Biochemist: What surface does this nanobody cover on its target, inosine-5'-monophosphate dehydrogenase from Euryarchaeota?

The target sequence: MIKKLHAQDIMIQEVYVTSPDDLVAAAKLKMMRCNVGGLPVVDESELVGIITHRDILLAGGEALGLKVGDLMSKDPEVAEKSTPIMNITRIMAEKGYQRIPVVDNGNLVGLVTQSSLIRALAGLDD

The starting nanobody: EVQLVESGGGVVQPGGSLRLSCVASRIDFSKHSMAWYRQTPGNQRDWLATIRVSGRAWYADSVKGRFTVSRDNAKNTVYLQMNSLRPEDTALYYCRDRPSRYWGQGTLVTVSS

Predicted complex (target, then binder):
Amino acid sequence: MIKKLHAQDIMIQEVYVTSPDDLVAAAKLKMMRCNVGGLPVVDESELVGIITHRDILLAGGEALGLKVGDLMSKDPEVAEKSTPIMNITRIMAEKGYQRIPVVDNGNLVGLVTQSSLIRALAGLDD
Amino acid sequence: EVQLVESGGGVVQPGGSLRLSCVASRIDFSKHSMAWYRQTPGNQRDWLATIRVSGRAWYADSVKGRFTVSRDNAKNTVYLQMNSLRPEDTALYYCRDRPSRYWGQGTLVTVSS
Repeated sequence: MIKKLHAQDIMIQEVYVTSPDDLVAAAKLKMMRCNVGGLPVVDESELVGIITHRDILLAGGEALGLKVGDLMSKDPEVAEKSTPIMNITRIMAEKGYQRIPVVDNGNLVGLVTQSSLIRALAGLDD
Repeated sequence: EVQLVESGGGVVQPGGSLRLSCVASRIDFSKHSMAWYRQTPGNQRDWLATIRVSGRAWYADSVKGRFTVSRDNAKNTVYLQMNSLRPEDTALYYCRDRPSRYWGQGTLVTVSS
């Protein structure tokens, strides 16, 4: 039955996000405050990128003064609400992604994480 | 069904310029972000640029400063102006409609020294 679930069935709906116009320093602080490893980047509800703690770490201290739009991954892999979770699992495994944004006609509607998948496999209901 | 037709490819010397066009139909173009990609044989398609409905744009580091994406909503067309072309820019160039995730057929750009 887990194999018949879709992204919308397990996704986090209250997603912490950032804007391409935010400073990288502000995004880093938000990741720390909210205890998340990455933030989808939205511009007027459209998903335009993703920025992670790893991206900031690899870019070094000078990156803190950049805008998110300058550092973000600008072609992130995404899922749609109806994407089967087995497809998301394959993408995560093949590409090494820890999180996949869920979109509806390009607009951010959710986030599937490795934790979301583990909870679904374990039958946990929150 | 979304239909995307790229054109403007050709053969050009290093340092040269080309402008690619992509005409979109069967979508509400004024409400769709568009993107350009390219592909060399045996490789995945590489993202180059995205343009929002507002005209705001982002670029891959490999083309930033050399390529400019633009759009003309009255003509349902997205453009890629390619300047300072290098042999490594030789590829099949595709446009993509971001909401539908549909691809065009591609247009070939060859930069030969």

Structural biologist: Mostly strands and loops, with acidic side chains around a nonpolar patch. The target's Asp21, Asp43, Glu46 and Asp75 supply negative charge, while Pro20, Val48 and Met72 form the patch beside Lys74. Numbering runs sequentially along each chain, without an antibody scheme. Every structure and binding effect here is computed, not measured.

Biochemist: The first trial mutates the binder's Ser33 to Lys and Thr50 to Ser. Is affinity gained or lost?

Structural biologist: It is predicted to fall sharply, and no reliable pose emerges. Ser33 in CDR1 hydrogen-bonds to the target's Glu46, while Thr50 has no consistent contact. Lysine may be too long despite its suitable charge, but neither mutation is isolated.

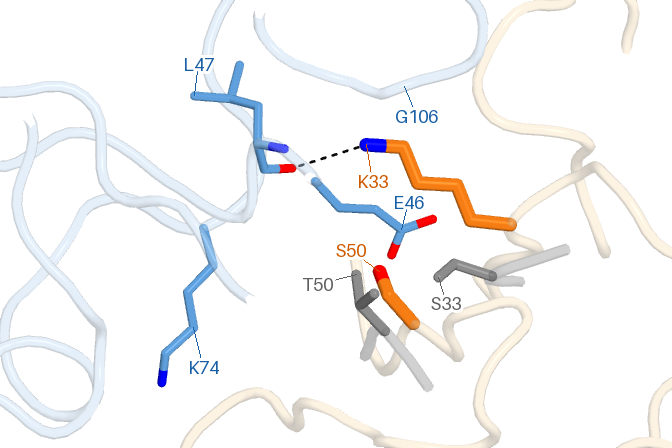
Ser33 to Lys and Thr50 to Ser near target Glu46 and Lys74, with old side chains gray, new ones orange and target residues blue. Dashes in these pictures mark polar contacts in a single prediction; the text goes by what most predictions agree on, which may be fewer bonds.

Biochemist: Rank Arg52 to His plus Pro99 to Ile against the running best.

Structural biologist: The running best is predicted to bind far more strongly. Arg52 in CDR2 forms salt bridges with target Asp43 and Glu46, and Pro99 in CDR3 rests against target Asn105. Histidine is shorter and mostly uncharged, though with no dependable pose the cause stays open.

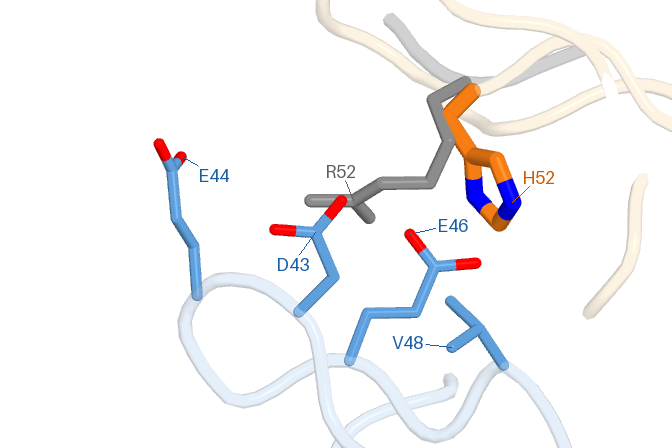
Arg52 to His, overlaid on the earlier pose, near target Asp43 and Glu46.

Biochemist: What is the effect of Arg56 to Tyr, Tyr59 to Asp and Arg101 to Gly?

Structural biologist: Negative, and strongly so in the prediction, which finds no settled pose. Arg56 pairs with target Asp21 and Asp43; the other two only graze the target. Each mutation makes the binder more negative, which probably suits this acidic surface poorly.

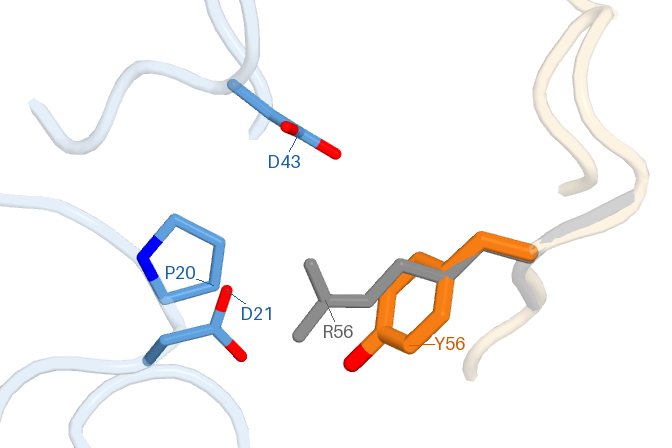
Arg56 to Tyr, overlaid on the earlier pose, near target Pro20, Asp21 and Asp43.

Biochemist: Do Arg52 to Ser, Trp58 to Thr and Arg98 to Tyr raise, lower or preserve binding?

Structural biologist: They lower predicted binding greatly, leaving the placement uncertain. Trp58 covers the target's nonpolar patch, which threonine is probably too small to do. Both arginines also give up their salt bridges to target Glu46.

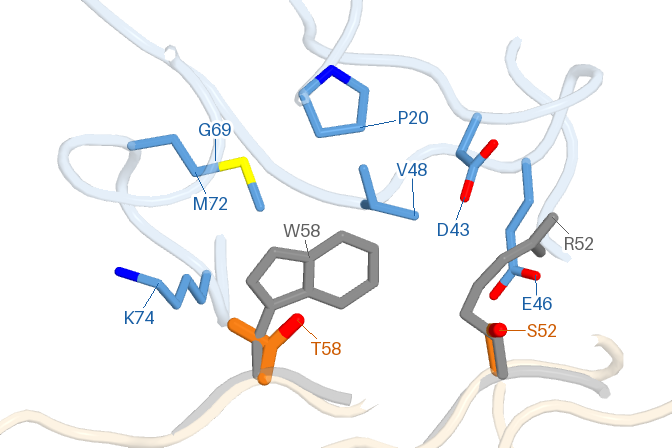
Trp58 to Thr and Arg52 to Ser, overlaid on the earlier pose, near target Glu46, Val48 and Met72.

Biochemist: Were the binder to carry Arg52 to Leu, Tyr59 to Phe and Pro99 to Asn, how would it fare?

Structural biologist: Likely worse, by the prediction. Leu52 exchanges the salt bridges for packing against target Val48. Asn99 loses proline's contact with target Asn105, and Arg56 comes off target Pro20. Phe59, like the tyrosine, just brushes target Lys74.

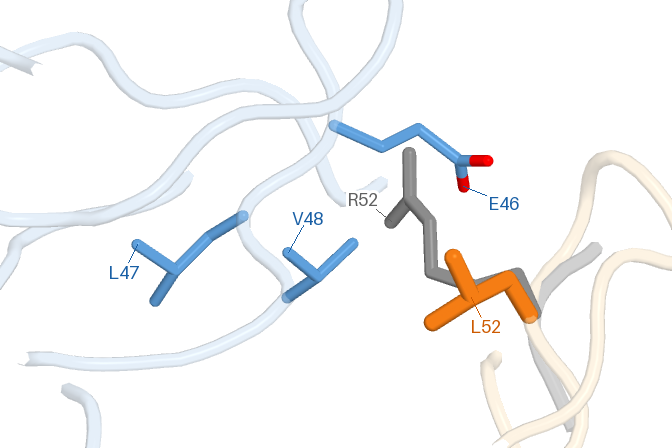
Arg52 to Leu near target Glu46 and Val48, with the old binder overlaid on the new pose.

Biochemist: Does affinity rise or fall with Ser33 to Arg, Arg52 to Lys and Arg101 to Lys?

Structural biologist: Predicted affinity falls steeply, with no convincing pose. Added positive charge is evidently not enough. Arg33 may crowd target Glu46, or Lys52 may fail to reproduce arginine's hydrogen bonds.

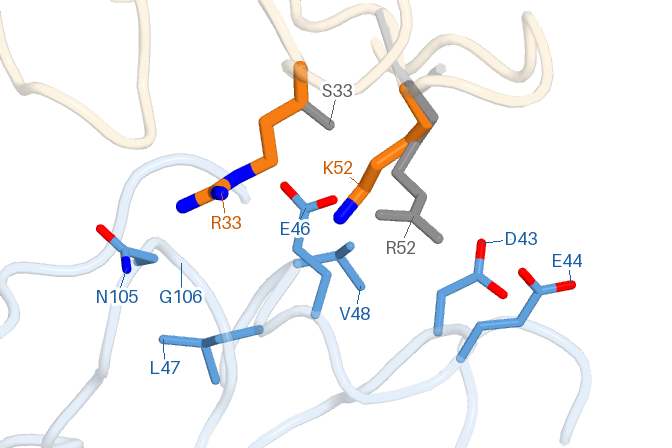
Arg52 to Lys and Ser33 to Arg, overlaid on the earlier pose, near target Asp43 and Glu46.

Biochemist: Which binds more strongly, Arg52 to Tyr or the running best?

Structural biologist: The variant appears stronger in the prediction and becomes the running best. Tyr52 gives up the salt bridges and lies against target Glu46 and Val48. New hydrogen bonds join the Val53 backbone to target Glu46, and Trp58 to the target's Gly69 backbone, although Arg98 loses its bonds to target Glu46 and Leu47. I infer that the broad ring seats CDR2 better.

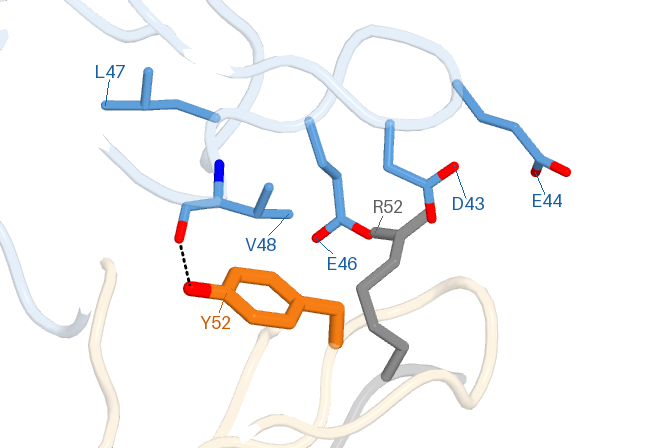
Arg52 to Tyr near target Asp43, Glu46 and Val48.

Biochemist: What is the effect of Val53 to Leu with Arg98 to Lys?

Structural biologist: Positive, as predicted, so both are carried forward. Leu53 keeps valine's packing and backbone hydrogen bond with target Glu46. Where Arg98 only skimmed target Leu47, Lys98 forms a salt bridge with target Asp75. That could explain the gain, though the leucine may contribute.

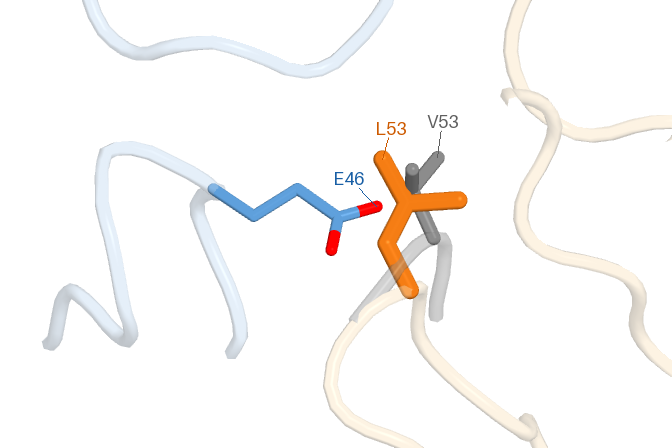
Val53 to Leu beside target Glu46.

Biochemist: What do Leu53 to Arg, Trp58 to Asp and Lys98 to Tyr do to binding?

Structural biologist: They lower it greatly in the prediction, and no trustworthy pose remains. Aspartate puts a charge where tryptophan covered nonpolar surface, and tyrosine cannot keep the salt bridge to target Asp75. Arg53 cannot be judged separately.

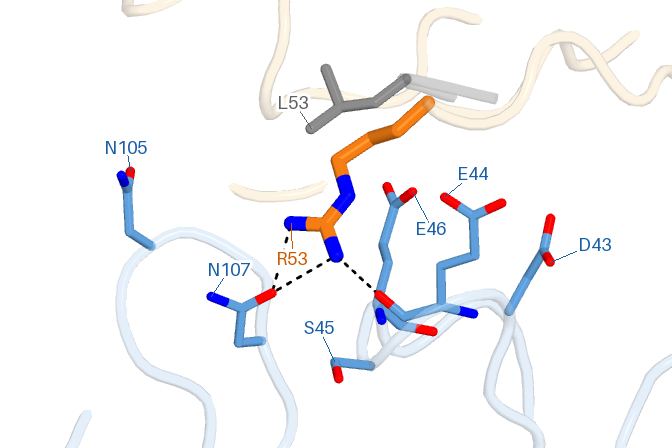
Leu53 to Arg near target Asp43, Glu44 and Glu46.

Biochemist: How would the binder fare with Leu53 to Glu alone?

Structural biologist: Far worse than the running best, by the prediction, with no clear placement. Leu53 lies against target Glu46, so a glutamate there probably meets repulsion from a like charge.

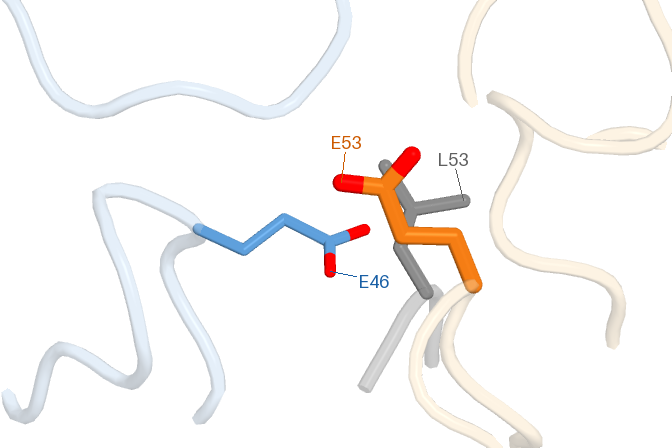
Leu53 to Glu, overlaid on the earlier pose, beside target Glu46.

Biochemist: Does Arg56 to His gain or lose affinity?

Structural biologist: It loses a great deal of predicted affinity, and the pose becomes unreliable. Arg56 in CDR2 forms a salt bridge with target Asp21, and histidine likely lacks the reach and steady charge to replace it.

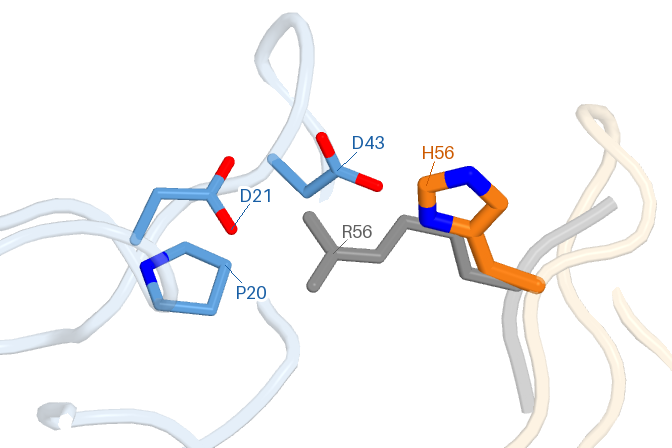
Arg56 to His, overlaid on the earlier pose, near target Asp21 and Asp43.

Biochemist: Rank Arg56 to Tyr, on its own, against the running best.

Structural biologist: The running best is predicted to be much stronger, and the variant has no firm pose. Tyrosine offers bulk and a hydroxyl but no charge for target Asp21. Together with the histidine result, that suggests this position needs its positive charge.

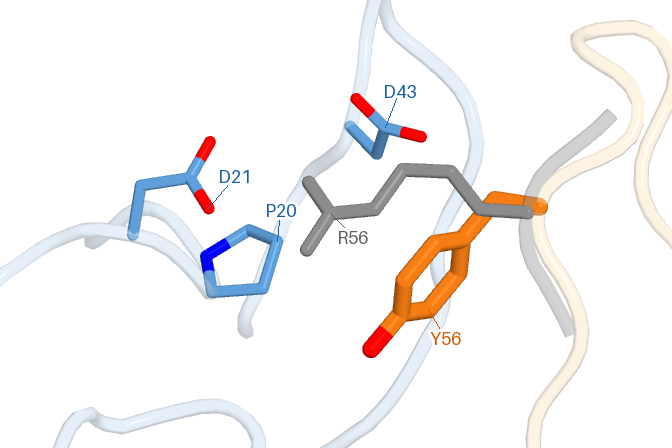
Arg56 to Tyr, overlaid on the earlier pose, near target Pro20 and Asp21.

Biochemist: What about Ala57 to Ile, Trp58 to Phe and Pro99 to Val?

Structural biologist: Positive, in the prediction, and all three enter the running best. Phe58 still covers target Pro20, Val48, Met72 and Lys74, and packs against Gly69 where tryptophan made a hydrogen bond. Arg56 regains target Pro20. Val99 keeps proline's contact with target Asn105, while Ile57, like alanine, has no lasting contact. The smaller ring may fit better, but no mutation can take sole credit.

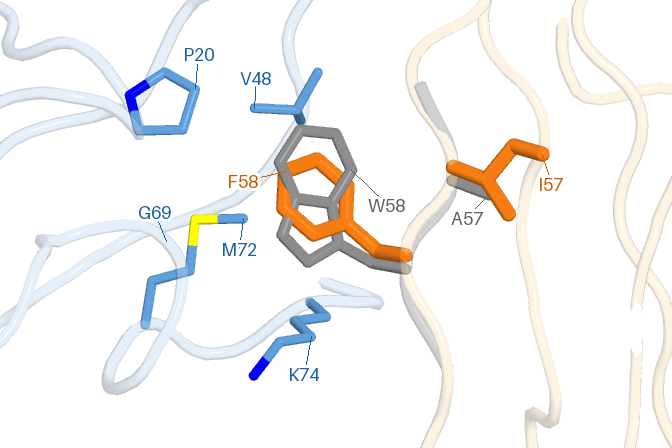
Trp58 to Phe and Ala57 to Ile, with target Pro20, Val48, Gly69, Met72 and Lys74.

Biochemist: Does Tyr59 to Ser raise, lower or preserve binding?

Structural biologist: It roughly preserves predicted binding, and the running best keeps Tyr59. Either side chain only brushes target Lys74, so the ring seems to contribute little.

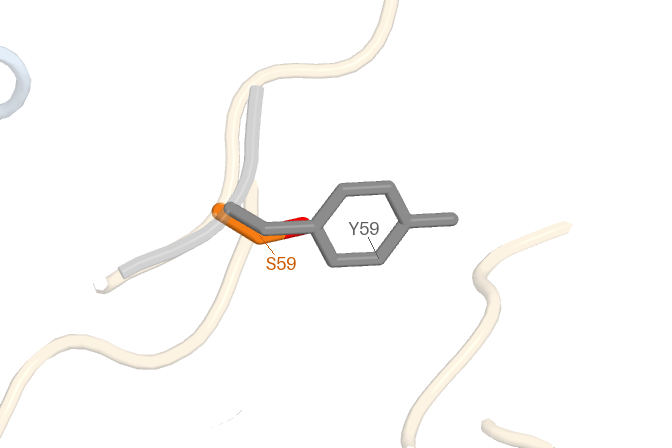
Tyr59 to Ser, with no target residue close enough to be drawn.

Biochemist: How would the binder fare with Tyr52 to Arg, Phe58 to Tyr and Lys98 to Arg?

Structural biologist: Much worse, the prediction says, and without a credible pose. This removes the ring lying on target Glu46 and Val48, brings a hydroxyl to the nonpolar patch, and alters the partner of target Asp75. Any of these could matter.

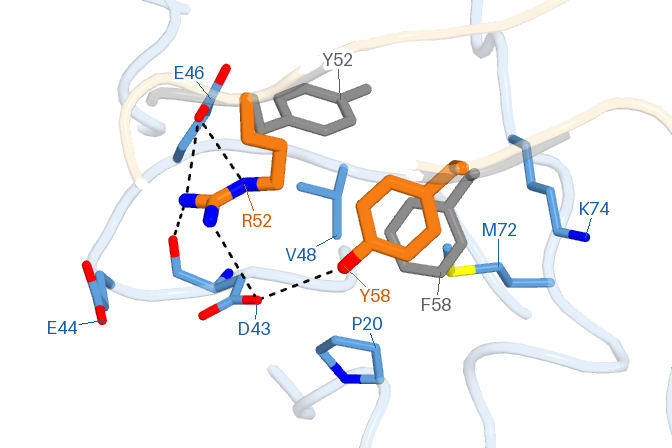
Phe58 to Tyr and Tyr52 to Arg near target Pro20, Glu46, Val48 and Met72.

Biochemist: Is affinity gained or lost with Tyr52 to Ser and Arg101 to Tyr?

Structural biologist: Much is lost, according to the prediction. Ser52 scarcely reaches the target residues that tyrosine covered. Arg101 in CDR3 has a salt bridge to target Glu80 in the running best, whereas Tyr101 finds no steady partner. Phe58 also slips off target Pro20.

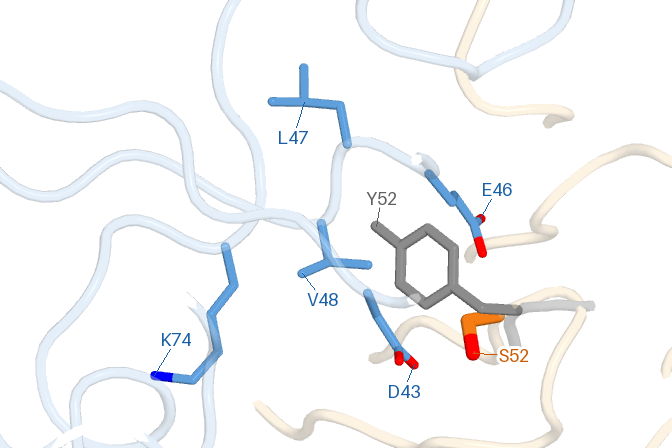
Tyr52 to Ser near target Asp43, Glu46 and Val48.

Biochemist: Rank Tyr52 to Arg plus Phe58 to Tyr, keeping Lys98, against the running best.

Structural biologist: The running best is predicted to bind far more strongly. The variant sits differently: Arg52 pairs with target Asp75 and bonds to the Leu47 and Lys74 backbone, while Tyr58 leaves the patch for target Asn105 and Gly106. So this pair causes a large predicted loss even without the mutation at 98.

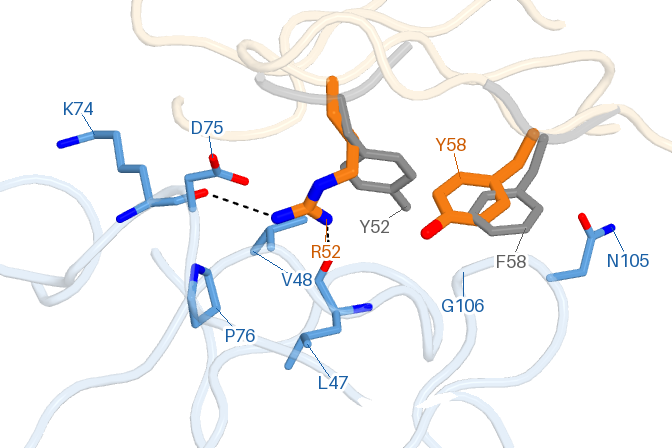
Phe58 to Tyr and Tyr52 to Arg near target Asp75 and Asn105, with the old binder overlaid on the new pose.

Biochemist: What is the effect of Tyr52 to Leu alone?

Structural biologist: Strongly negative, as predicted. Leu52 still packs against target Glu46 and Val48, and adds Asp43, but neighbouring Leu53 stops packing against Glu46. The contacts hardly explain so large a drop; perhaps tyrosine's flat ring or hydroxyl holds the loop in place.

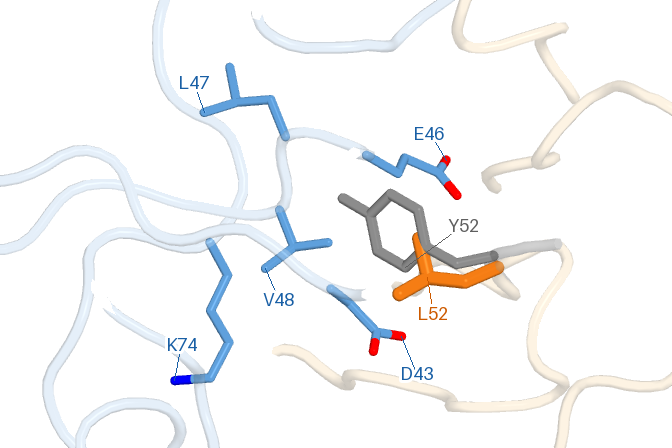
Tyr52 to Leu near target Asp43, Glu46 and Val48.

Biochemist: Which design is best overall?

Structural biologist: The one carrying Tyr52, Leu53, Ile57, Phe58, Lys98 and Val99. It is predicted to bind far better than the start, with a confidently modelled interface.

Its sequence: EVQLVESGGGVVQPGGSLRLSCVASRIDFSKHSMAWYRQTPGNQRDWLATIYLSGRIFYADSVKGRFTVSRDNAKNTVYLQMNSLRPEDTALYYCRDKVSRYWGQGTLVTVSS

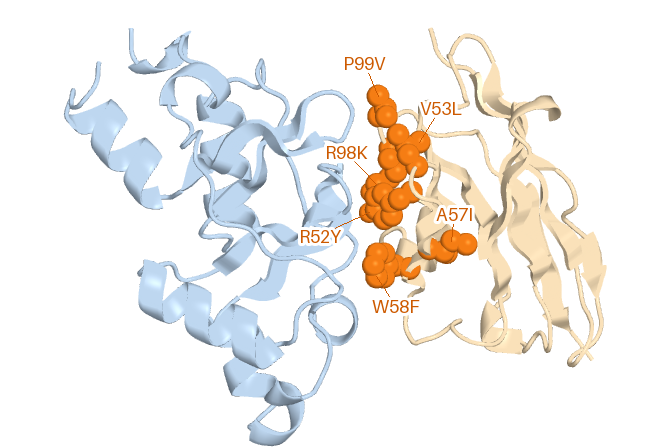
The final complex, with the target pale blue, the binder pale orange and side chains that differ from the start as orange spheres.

Biochemist: What does this target want from a binder?

Structural biologist: The predictions favor aromatic packing surrounded by well-placed positive charges. In CDR2, that means tyrosine at 52 over target Glu46 and Val48, leucine or valine at 53, and phenylalanine or tryptophan at 58 on the nonpolar patch. Around these, Arg56 pairs with target Asp21 and Asp43, Lys98 with target Asp75, and Arg101 with target Glu80.

The binder's Ser33 and Ser54 hydrogen-bond to target Glu46 and Asp43 respectively, and Val99 rests on target Asn105. Framework Tyr37 and Trp47, never varied, cover the target's Lys74 and Asp75 region. Position 59 tolerates serine.

The predictions argue against an acid at 53, a neutral ring at 56, or leucine in place of Tyr52. Long basic residues at 33 and small polar ones at 58 also look unpromising, though they appear only alongside other mutations.